Designing a Minibinder for an M67 Family Metallopeptidase, One Change at a Time

The target is an M67 family metallopeptidase from the Terrabacteria group, possibly one domain of a longer protein: MVELPRTLYEEIVGHAQAGWPDEVCGLIGGQSRPDRTYRIANTAETPQVRYLMDPAEQFAAMMDIEGRGWVLYGIYHSHPSTEAYPSATDRGLAFYPDAVYLICSLADREKPVLRAFMIIDDEVREQGLRITEADPGAPDSSKVRSTFP
The binder is a 78-residue minibinder, and it starts as: SFDDRIKEIFDVFERFLMEARKGNPEDIFEEIKKELDELKEEVKKETDNEDDKEYLVRAIKFVERMVEKRLAKLEARQ

Computed backbone of the complex, before any changes:
């Protein structure tokens, strides 16, 4: 069961909506629960059907996560036109078996669908997803500084 | 370039993650450690900008830690 604070849910969906019709991607830092999203630029050559995280932004985010005493809780991306389920390519490139994979579908842009999965050795196991309300004291989710030169 | 070095370091990390799924993670770890050590020495010698050098060394050390943590988890699975 993934308990996702509404503020983080809205950040993920908002990112996906702002990036439509391209796939967007990002990371989620936390410990026992998701605490902060990190938007990462998608540098894929065909961004409407693929994502490839910018390596510099991904490193910066992962190092910020570690520096806060967090782990990589999750990874998210969007499907601008298909269902919220990992494609064969998504499964083949799922290198973080301990992270939760969140996929936001905008196949119906007015009704975003967010689903959560564990992906281990190409096996997909859907996780329950609960959006939690009014989480007082949630950590500041300010973005890590933009890319280092 | 700096961006090329970042990509190179990240490719080493992702190669570990990919290959450790399939093969013998201890053998792959030894190969990866050698590559990271060589990259670290190249960065120290060849990078003129001190801020870039510091960042790249931190990135390599970060990858070393992540690779070690992943290996420890794989070994704990028994």
């Amino acid at each position: 069961m993934v308990e996702l604070p509404r503020t983080l849910y809205e950040e993920i969906v908002g990112h996906a909506q702002a990036g439509w019709p391209d796939e967007v991607c990002g990371l989620i830092g936390g410990q026992s629960r998701p605490d902060r999203t990190y938007r990462i630029a998608n540098t894929a050559e065909t961004p409407q059907v693929r994502y490839l995280m910018d390596p510099a932004e991904q490193f910066a985010a992962m190092m910020d996560i570690e520096g806060r005493g967090w782990v990589l809780y999750g990874i998210y991306h969007s499907h601008p036109s298909t269902e919220a389920y990992p494609s064969a390519t998504d499964r083949g490139l799922a290198f973080y078996p301990d992270a939760v994979y969140l996929i936001c579908s905008l196949a119906d842009r007015e009704k975003p669908v967010l689903r959560a999965f564990m992906i281990i050795d190409d096996e997909v196991r859907e996780q329950g997803l609960r959006i939690t309300e009014a989480d007082p004291g949630a950590p500041d989710s300010s973005k890590v500084r933009s890319t280092f030169p | 370039s700096f961006d090329d070095r970042i990509k190179e370091i990240f490719d080493v990390f992702e190669r570990f993650l990919m290959e450790a799924r399939k093969g013998n993670p201890e053998d792959i770890f030894e190969e990866i450690k050698k590559e990271l050590d060589e990259l670290k020495e190249e960065v120290k010698k060849e990078t003129d900008n001190e801020d870039d050098k510091e960042y790249l060394v931190r990135a390599i050390k970060f990858v070393e830690r992540m690779v070690e943590k992943r290996l420890a988890k794989l070994e704990a699975r028994q």
Nothing here was tested in the lab: the structures are computed, and every effect on binding is a model's prediction.

What happens when helix 1 takes valine in place of Lys7 and histidine in place of Phe10? Computed binding goes up plainly, so both changes carry forward into the parent sequence. Lys7 makes no lasting contact with the target, while Val7 lightly touches the target's Pro55. Phe10 sits against Gln58 and Phe59; His10 rests on Pro55 and Phe59 and hydrogen-bonds to Gln58. A polar ring probably suits a spot beside a glutamine, but the two changes came together, so neither can claim the gain alone.

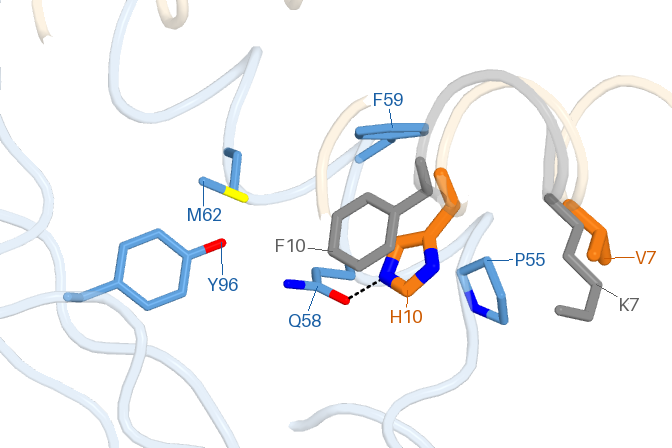
Valine in place of Lys7 and histidine in place of Phe10, with the old side chains in gray, the new ones in orange and the target's Pro55, Gln58, Phe59, Met62 and Tyr96 in blue. In every panel, a dashed line is a polar contact in that particular model; some don't hold up in repeat predictions, and the text doesn't count them.

Can the binder do without two of its arginines, with asparagine in place of Arg21 on helix 1 and leucine in place of Arg65 on helix 3? This mutant is predicted to diminish binding by a large margin, and the parent sequence stands. Arg21 hydrogen-bonds to the backbone of the target's Arg91 and Gly92 and lies against Phe95; Asn21 keeps none of that. Arg65 forms a salt bridge with Glu66, which Leu65 can only rest against. Losing charge and reach probably hurts, though this mutant can't say how the damage divides.

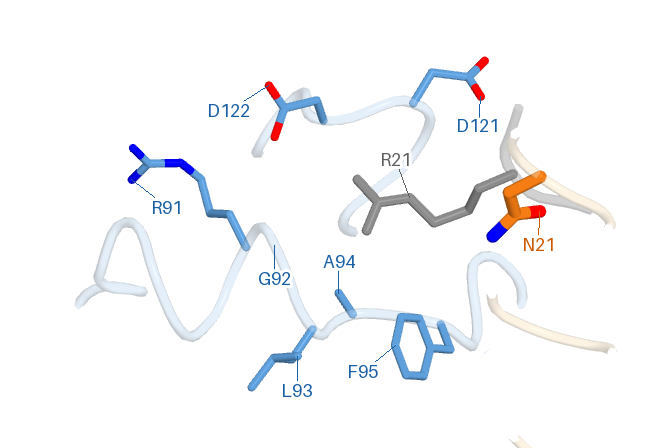
Asparagine in place of Arg21, shown near the target's Arg91, Gly92, Leu93, Ala94, Phe95, Asp121 and Asp122.

Would a bigger side chain in the middle of helix 1 help, with tryptophan in place of Leu17? Computed binding goes down sharply, and Leu17 stays. The contacts at this position don't explain the drop, since leucine and tryptophan both lie against the target's Phe95 and Tyr96. Elsewhere, the binder's Arg21 and Arg70 lose their hydrogen bonds to the backbone of Arg91 and Phe95. Perhaps the bulk of tryptophan is poorly accommodated here, but that is only a guess.

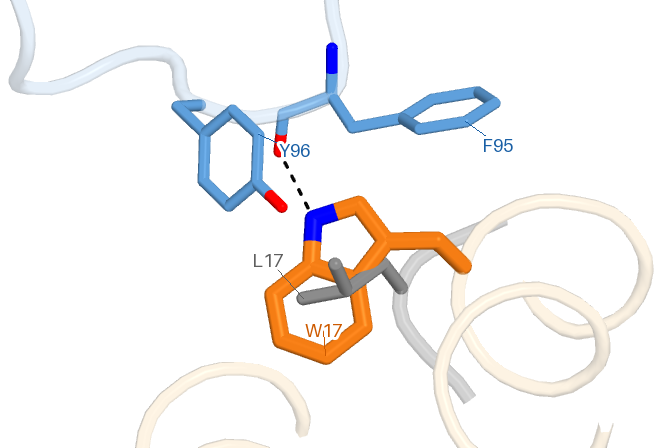
Tryptophan in place of Leu17, beside the target's Phe95 and Tyr96.

What does leucine in place of Arg65 do by itself? It is predicted to diminish binding, plainly but less severely than when it was paired with the change at Arg21. The parent sequence keeps its arginine. Arg65 pairs with the target's Glu66 in a salt bridge, whereas Leu65 makes only slight contact with it. The likely reason is charge: leucine has none to offer an acidic partner. The heavier loss in the double mutant also hints that Arg21 matters.

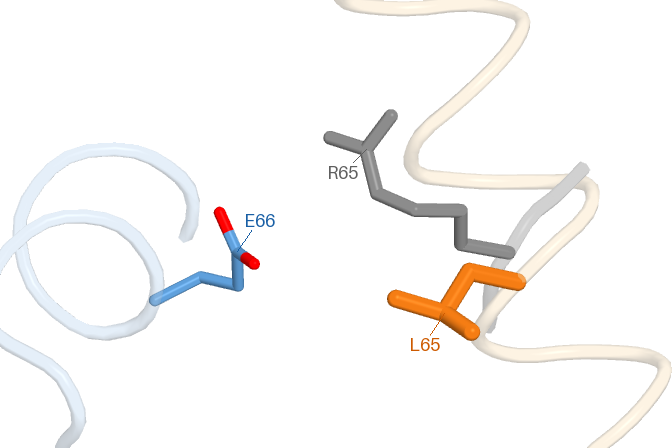
Leucine in place of Arg65, facing the target's Glu66.

How does the interface respond to a negative charge on helix 1, with aspartate in place of Phe13? Computed binding falls a long way, and Phe13 remains. The phenylalanine lightly touches the target's Phe59, Met62 and Tyr96; Asp13 keeps only a faint touch on Phe59. Other contacts go too: Ile6 leaves Pro55, and Arg21 and Arg70 lose their hydrogen bonds to the target's backbone. A small charged group is probably a poor substitute for an aromatic ring among such largely nonpolar neighbors.

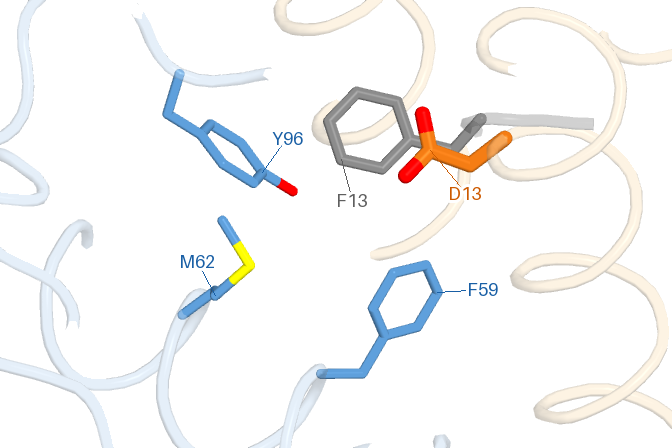
Aspartate in place of Phe13, near the target's Phe59, Met62 and Tyr96.

Is there room for a slightly larger side chain on helix 3, with valine in place of Ala59? This mutant is predicted to boost binding by a large margin, and Val59 joins the parent sequence. Ala59 rests against the target's Met63 alone, while Val59 reaches both Met63 and Phe59. The extra nonpolar surface is a reasonable explanation, and as the only change in this mutant, it accounts for the whole predicted gain.

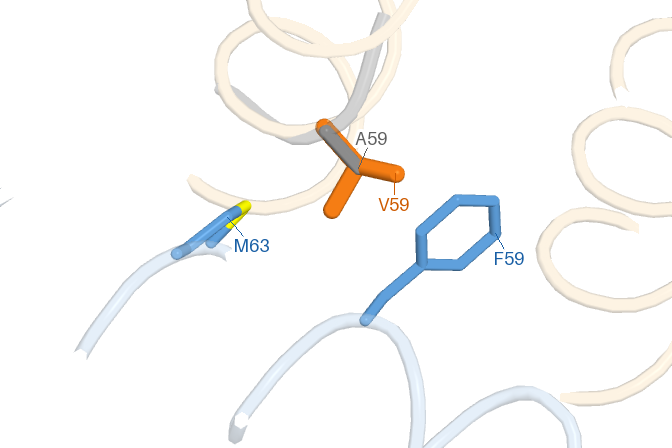
Valine in place of Ala59, against the target's Phe59 and Met63.

Does the binder need the arginine further along helix 3, or will valine in place of Arg70 serve? Computed binding stays about where it was, so the parent sequence is unchanged. Arg70 hydrogen-bonds to the backbone of the target's Phe95, and Val70 makes no lasting contact at all. Meanwhile the binder's Arg21 comes to rest on Gly92. The lost hydrogen bond seems to be worth little in the model, perhaps because other contacts make up for it.

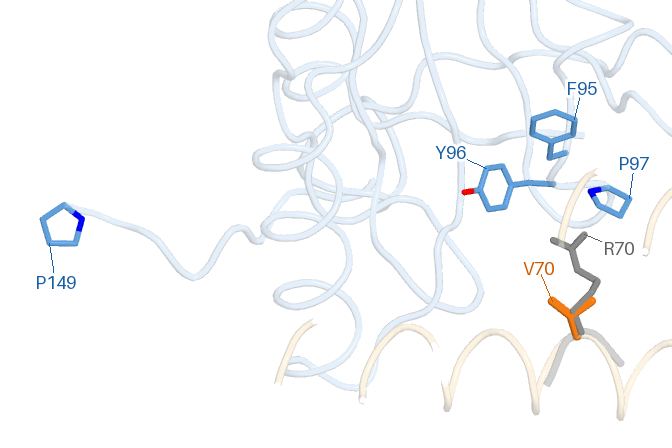
Valine in place of Arg70, near the target's Phe95, Tyr96, Pro97 and Pro149.

If valine works at position 59, what about going one size up, with leucine in place of Val59? The prediction is essentially flat, and valine is retained. Leu59 meets the same two target residues, Phe59 and Met63, although the binder's Phe62 loses its own contact with Phe59. Both side chains are nonpolar and can cover the same patch, which probably explains the similar result.

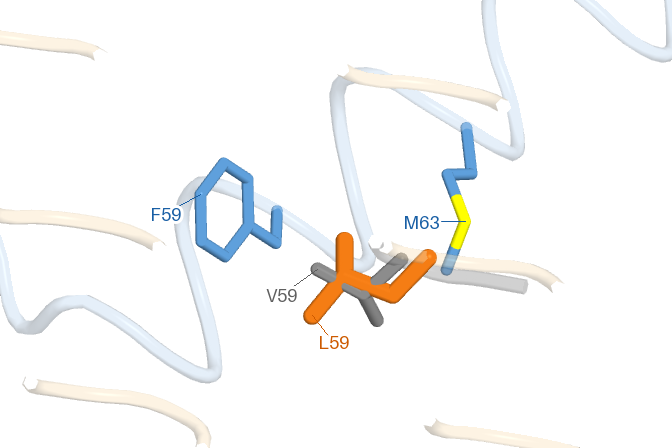
Leucine in place of Val59, against the target's Phe59 and Met63.

What does a new positive charge do on helix 3, with arginine in place of Leu71? Computed binding barely moves, and Leu71 stays. Neither the leucine nor the arginine makes a lasting contact with the target. A position this remote from the partner probably has little direct say in binding.

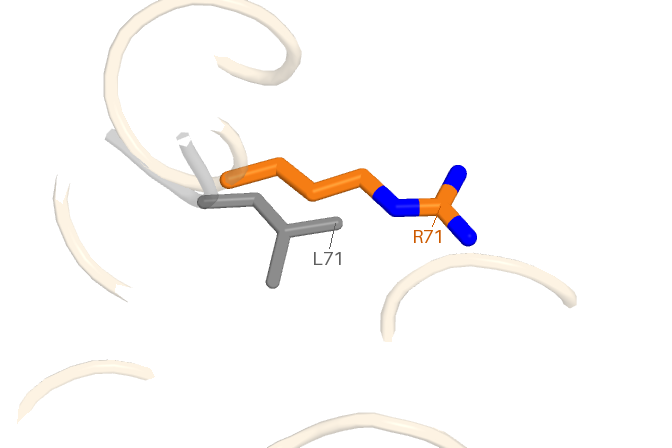
Arginine in place of Leu71, with no target residue close enough to be drawn.

And what does removing a positive charge do near the end of the same helix, with glutamine in place of Arg77? Again there is no real difference in computed binding, and the arginine is kept. Neither side chain holds on to the target. With no contact to lose, giving up the charge appears to cost nothing noticeable.

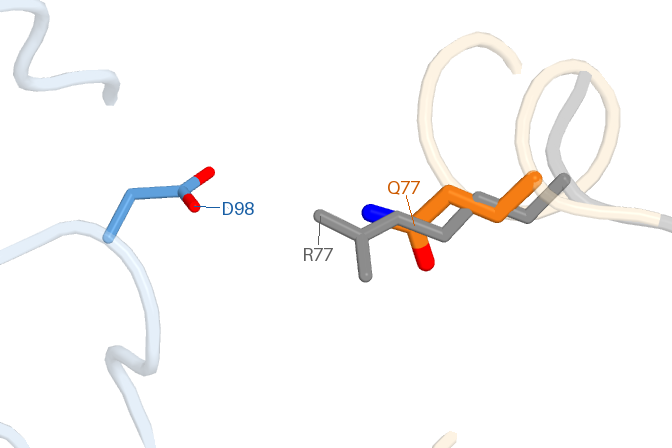
Glutamine in place of Arg77, near the target's Asp98.

Can both helices change at once, with valine in place of Met18 and tryptophan in place of Lys73? Computed binding comes out roughly even, and neither change is adopted. Val18 rests on the target's Phe95, just as Met18 does. Lys73 forms a salt bridge with Asp98; Trp73 swaps it for a hydrogen bond to Asp98 and contact with Pro97. Leu17 loses Tyr96, and Arg70 loses its hydrogen bond to the backbone of Phe95. New contacts may be offsetting lost ones, though the pair can't show what each change does.

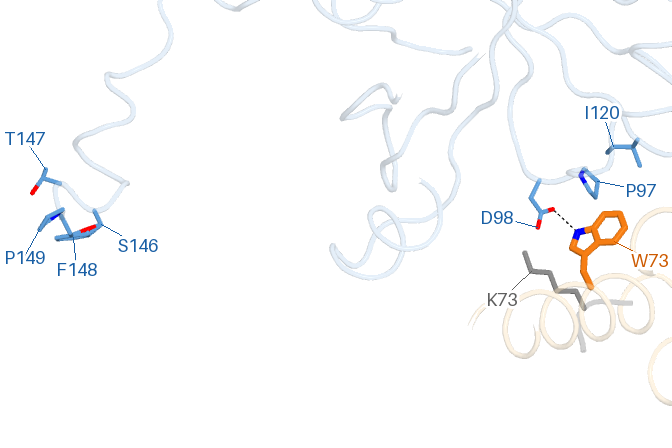
Tryptophan in place of Lys73, near the target's Pro97, Asp98, Ile120, Ser146, Thr147, Phe148 and Pro149.

What about a polar side chain on helix 3, with glutamine in place of Met66? The model sees next to no effect on binding, and Met66 remains. The methionine has no lasting contact with the target, and Gln66 only grazes Glu66. The binder's Arg77 also picks up a salt bridge with Asp98, yet computed binding doesn't rise. Glutamine's contact is probably too slight to matter.

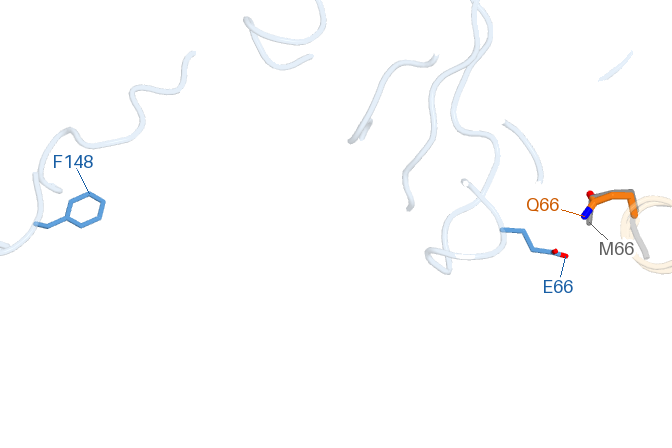
Glutamine in place of Met66, near the target's Glu66 and Phe148.

Does that glutamine in place of Met66 fare differently alongside lysine in place of Met18? Computed binding is still about level, and the parent sequence keeps both methionines. Lys18 continues to lie against the target's Phe95, and Gln66 again makes only a light touch on Glu66. Lysine's long carbon chain can probably cover an aromatic ring much as methionine does.

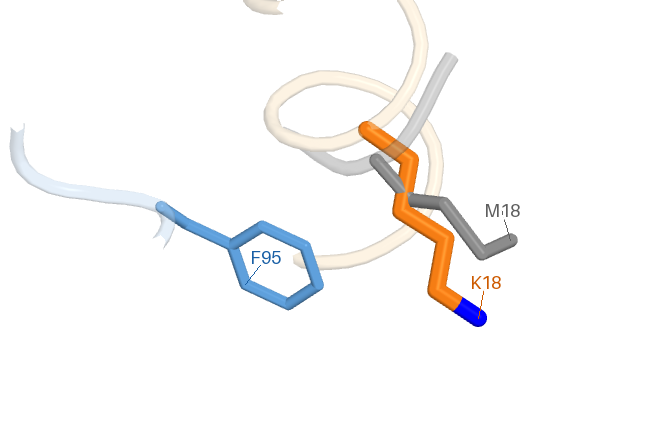
Lysine in place of Met18, beside the target's Phe95.

Is the hydroxyl at the start of helix 3 doing any work, or will phenylalanine in place of Tyr55 do as well? The two are predicted to bind about equally, and tyrosine stays. Tyr55 sits against the target's Met63; Phe55 keeps that contact and adds Ala60. Elsewhere Arg21 gains a hydrogen bond to the backbone of Ala94, while Arg70 loses its hydrogen bond to Phe95 and Lys73 its salt bridge with Asp98. The aromatic ring, common to both, is probably what counts here.

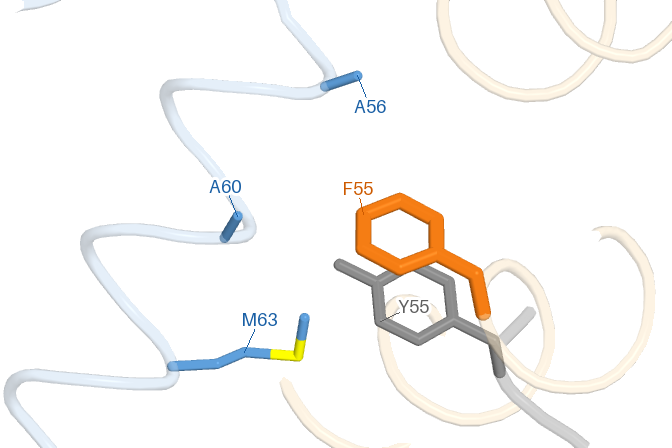
Phenylalanine in place of Tyr55, near the target's Ala56, Ala60 and Met63.

Can helix 3 carry two more aromatic rings, with tyrosine in place of Val59 and phenylalanine in place of Met66? This mutant is predicted to diminish binding severely, and the parent sequence holds. Tyr59 keeps the target's Phe59 but loses Met63. Phe66 gains Tyr96, and Tyr55 gains Phe59. On helix 1, however, Ile9 and His10 both lose Phe59, and His10 also loses its hydrogen bond to Gln58. The added bulk may disturb the neighboring helix, but the two changes can't be separated.

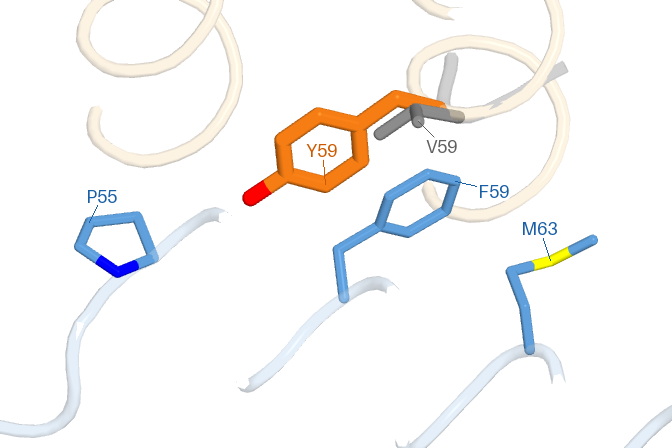
Tyrosine in place of Val59, near the target's Pro55, Phe59 and Met63.

Do lysine in place of Met18 and leucine in place of Val59 add up to anything together? Computed binding shows no meaningful shift, and neither change is taken up. Lys18 stays on the target's Phe95, and Leu59 on Phe59 and Met63, while the binder's Phe62 once more loses Phe59. Both replacements keep the contacts of the residues they replace, which fits the even result.

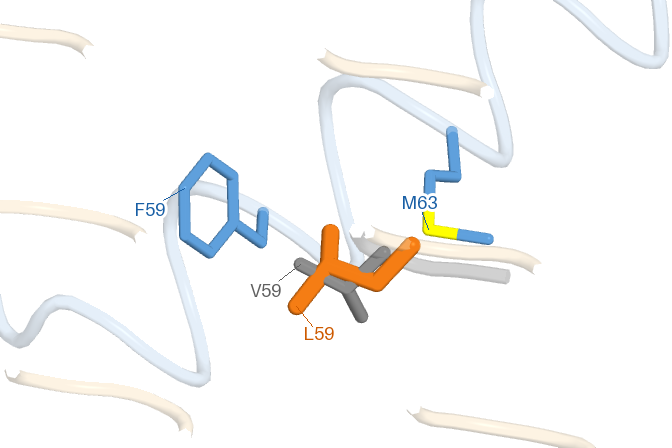
Leucine in place of Val59, against the target's Phe59 and Met63.

Does a flexible nonpolar side chain suit helix 3 at methionine in place of Arg70? Computed binding is about the same, so Arg70 stays. The arginine's hydrogen bond to the backbone of the target's Phe95 gives way to contact between Met70 and Tyr96. As with valine here, the loss of that hydrogen bond goes without a visible penalty, so this position seems tolerant.

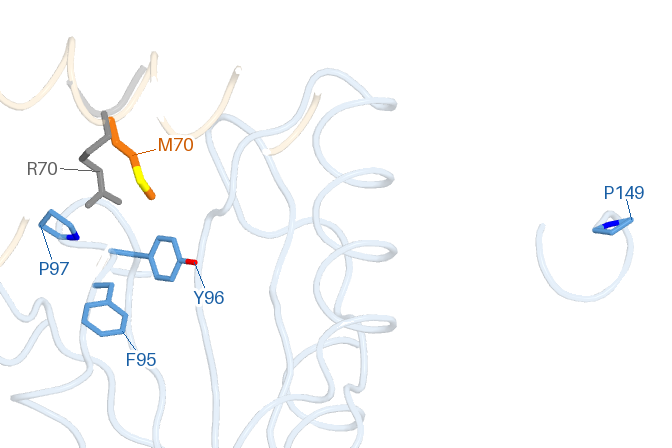
Methionine in place of Arg70, near the target's Phe95, Tyr96, Pro97 and Pro149.

The best design overall is therefore the parent sequence with Val7, His10 and Val59, and its computed binding is far better than the starting design's: SFDDRIVEIHDVFERFLMEARKGNPEDIFEEIKKELDELKEEVKKETDNEDDKEYLVRVIKFVERMVEKRLAKLEARQ

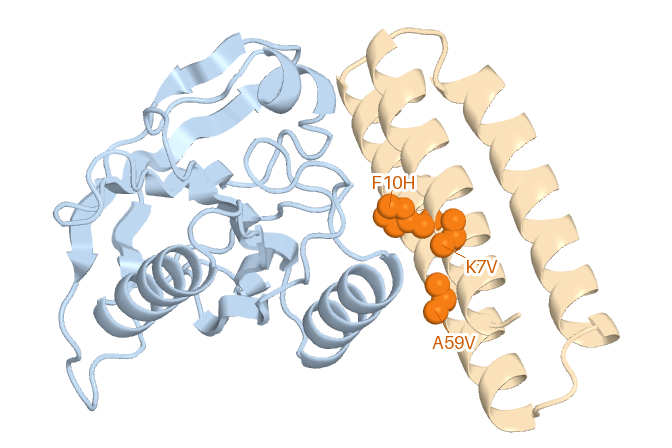
The whole final complex, with the target in pale blue, the binder in pale orange and the side chains that differ from the start as orange spheres.

What does this target want from a binder? The predictions favor two helices that cover a nonpolar patch around the target's Phe59, Met62 and Met63, with charged side chains at its edge. On helix 3, position 59 wants a compact nonpolar side chain: valine far outdoes alanine, and leucine matches valine. Tyrosine there is a risk, though it was only tried with a second change. Position 55 wants an aromatic ring, with or without a hydroxyl. Position 65 favors arginine, which can pair with Glu66.

On helix 1, position 13 favors phenylalanine over aspartate, and position 17 favors leucine over tryptophan. Histidine at position 10 looks promising beside Gln58, but shares its credit with Val7. Arg21 is probably worth keeping for its reach toward the loop around Gly92, although it was never changed alone. Position 18 tolerates methionine or lysine against Phe95, and probably valine.

Positions 70, 71 and 77 are forgiving, as is position 66 when it takes glutamine, so they offer freedom more than gain. What to avoid, by these predictions, is a negative charge in the nonpolar patch, a nonpolar side chain facing Glu66, and extra bulk where the helices already fit closely.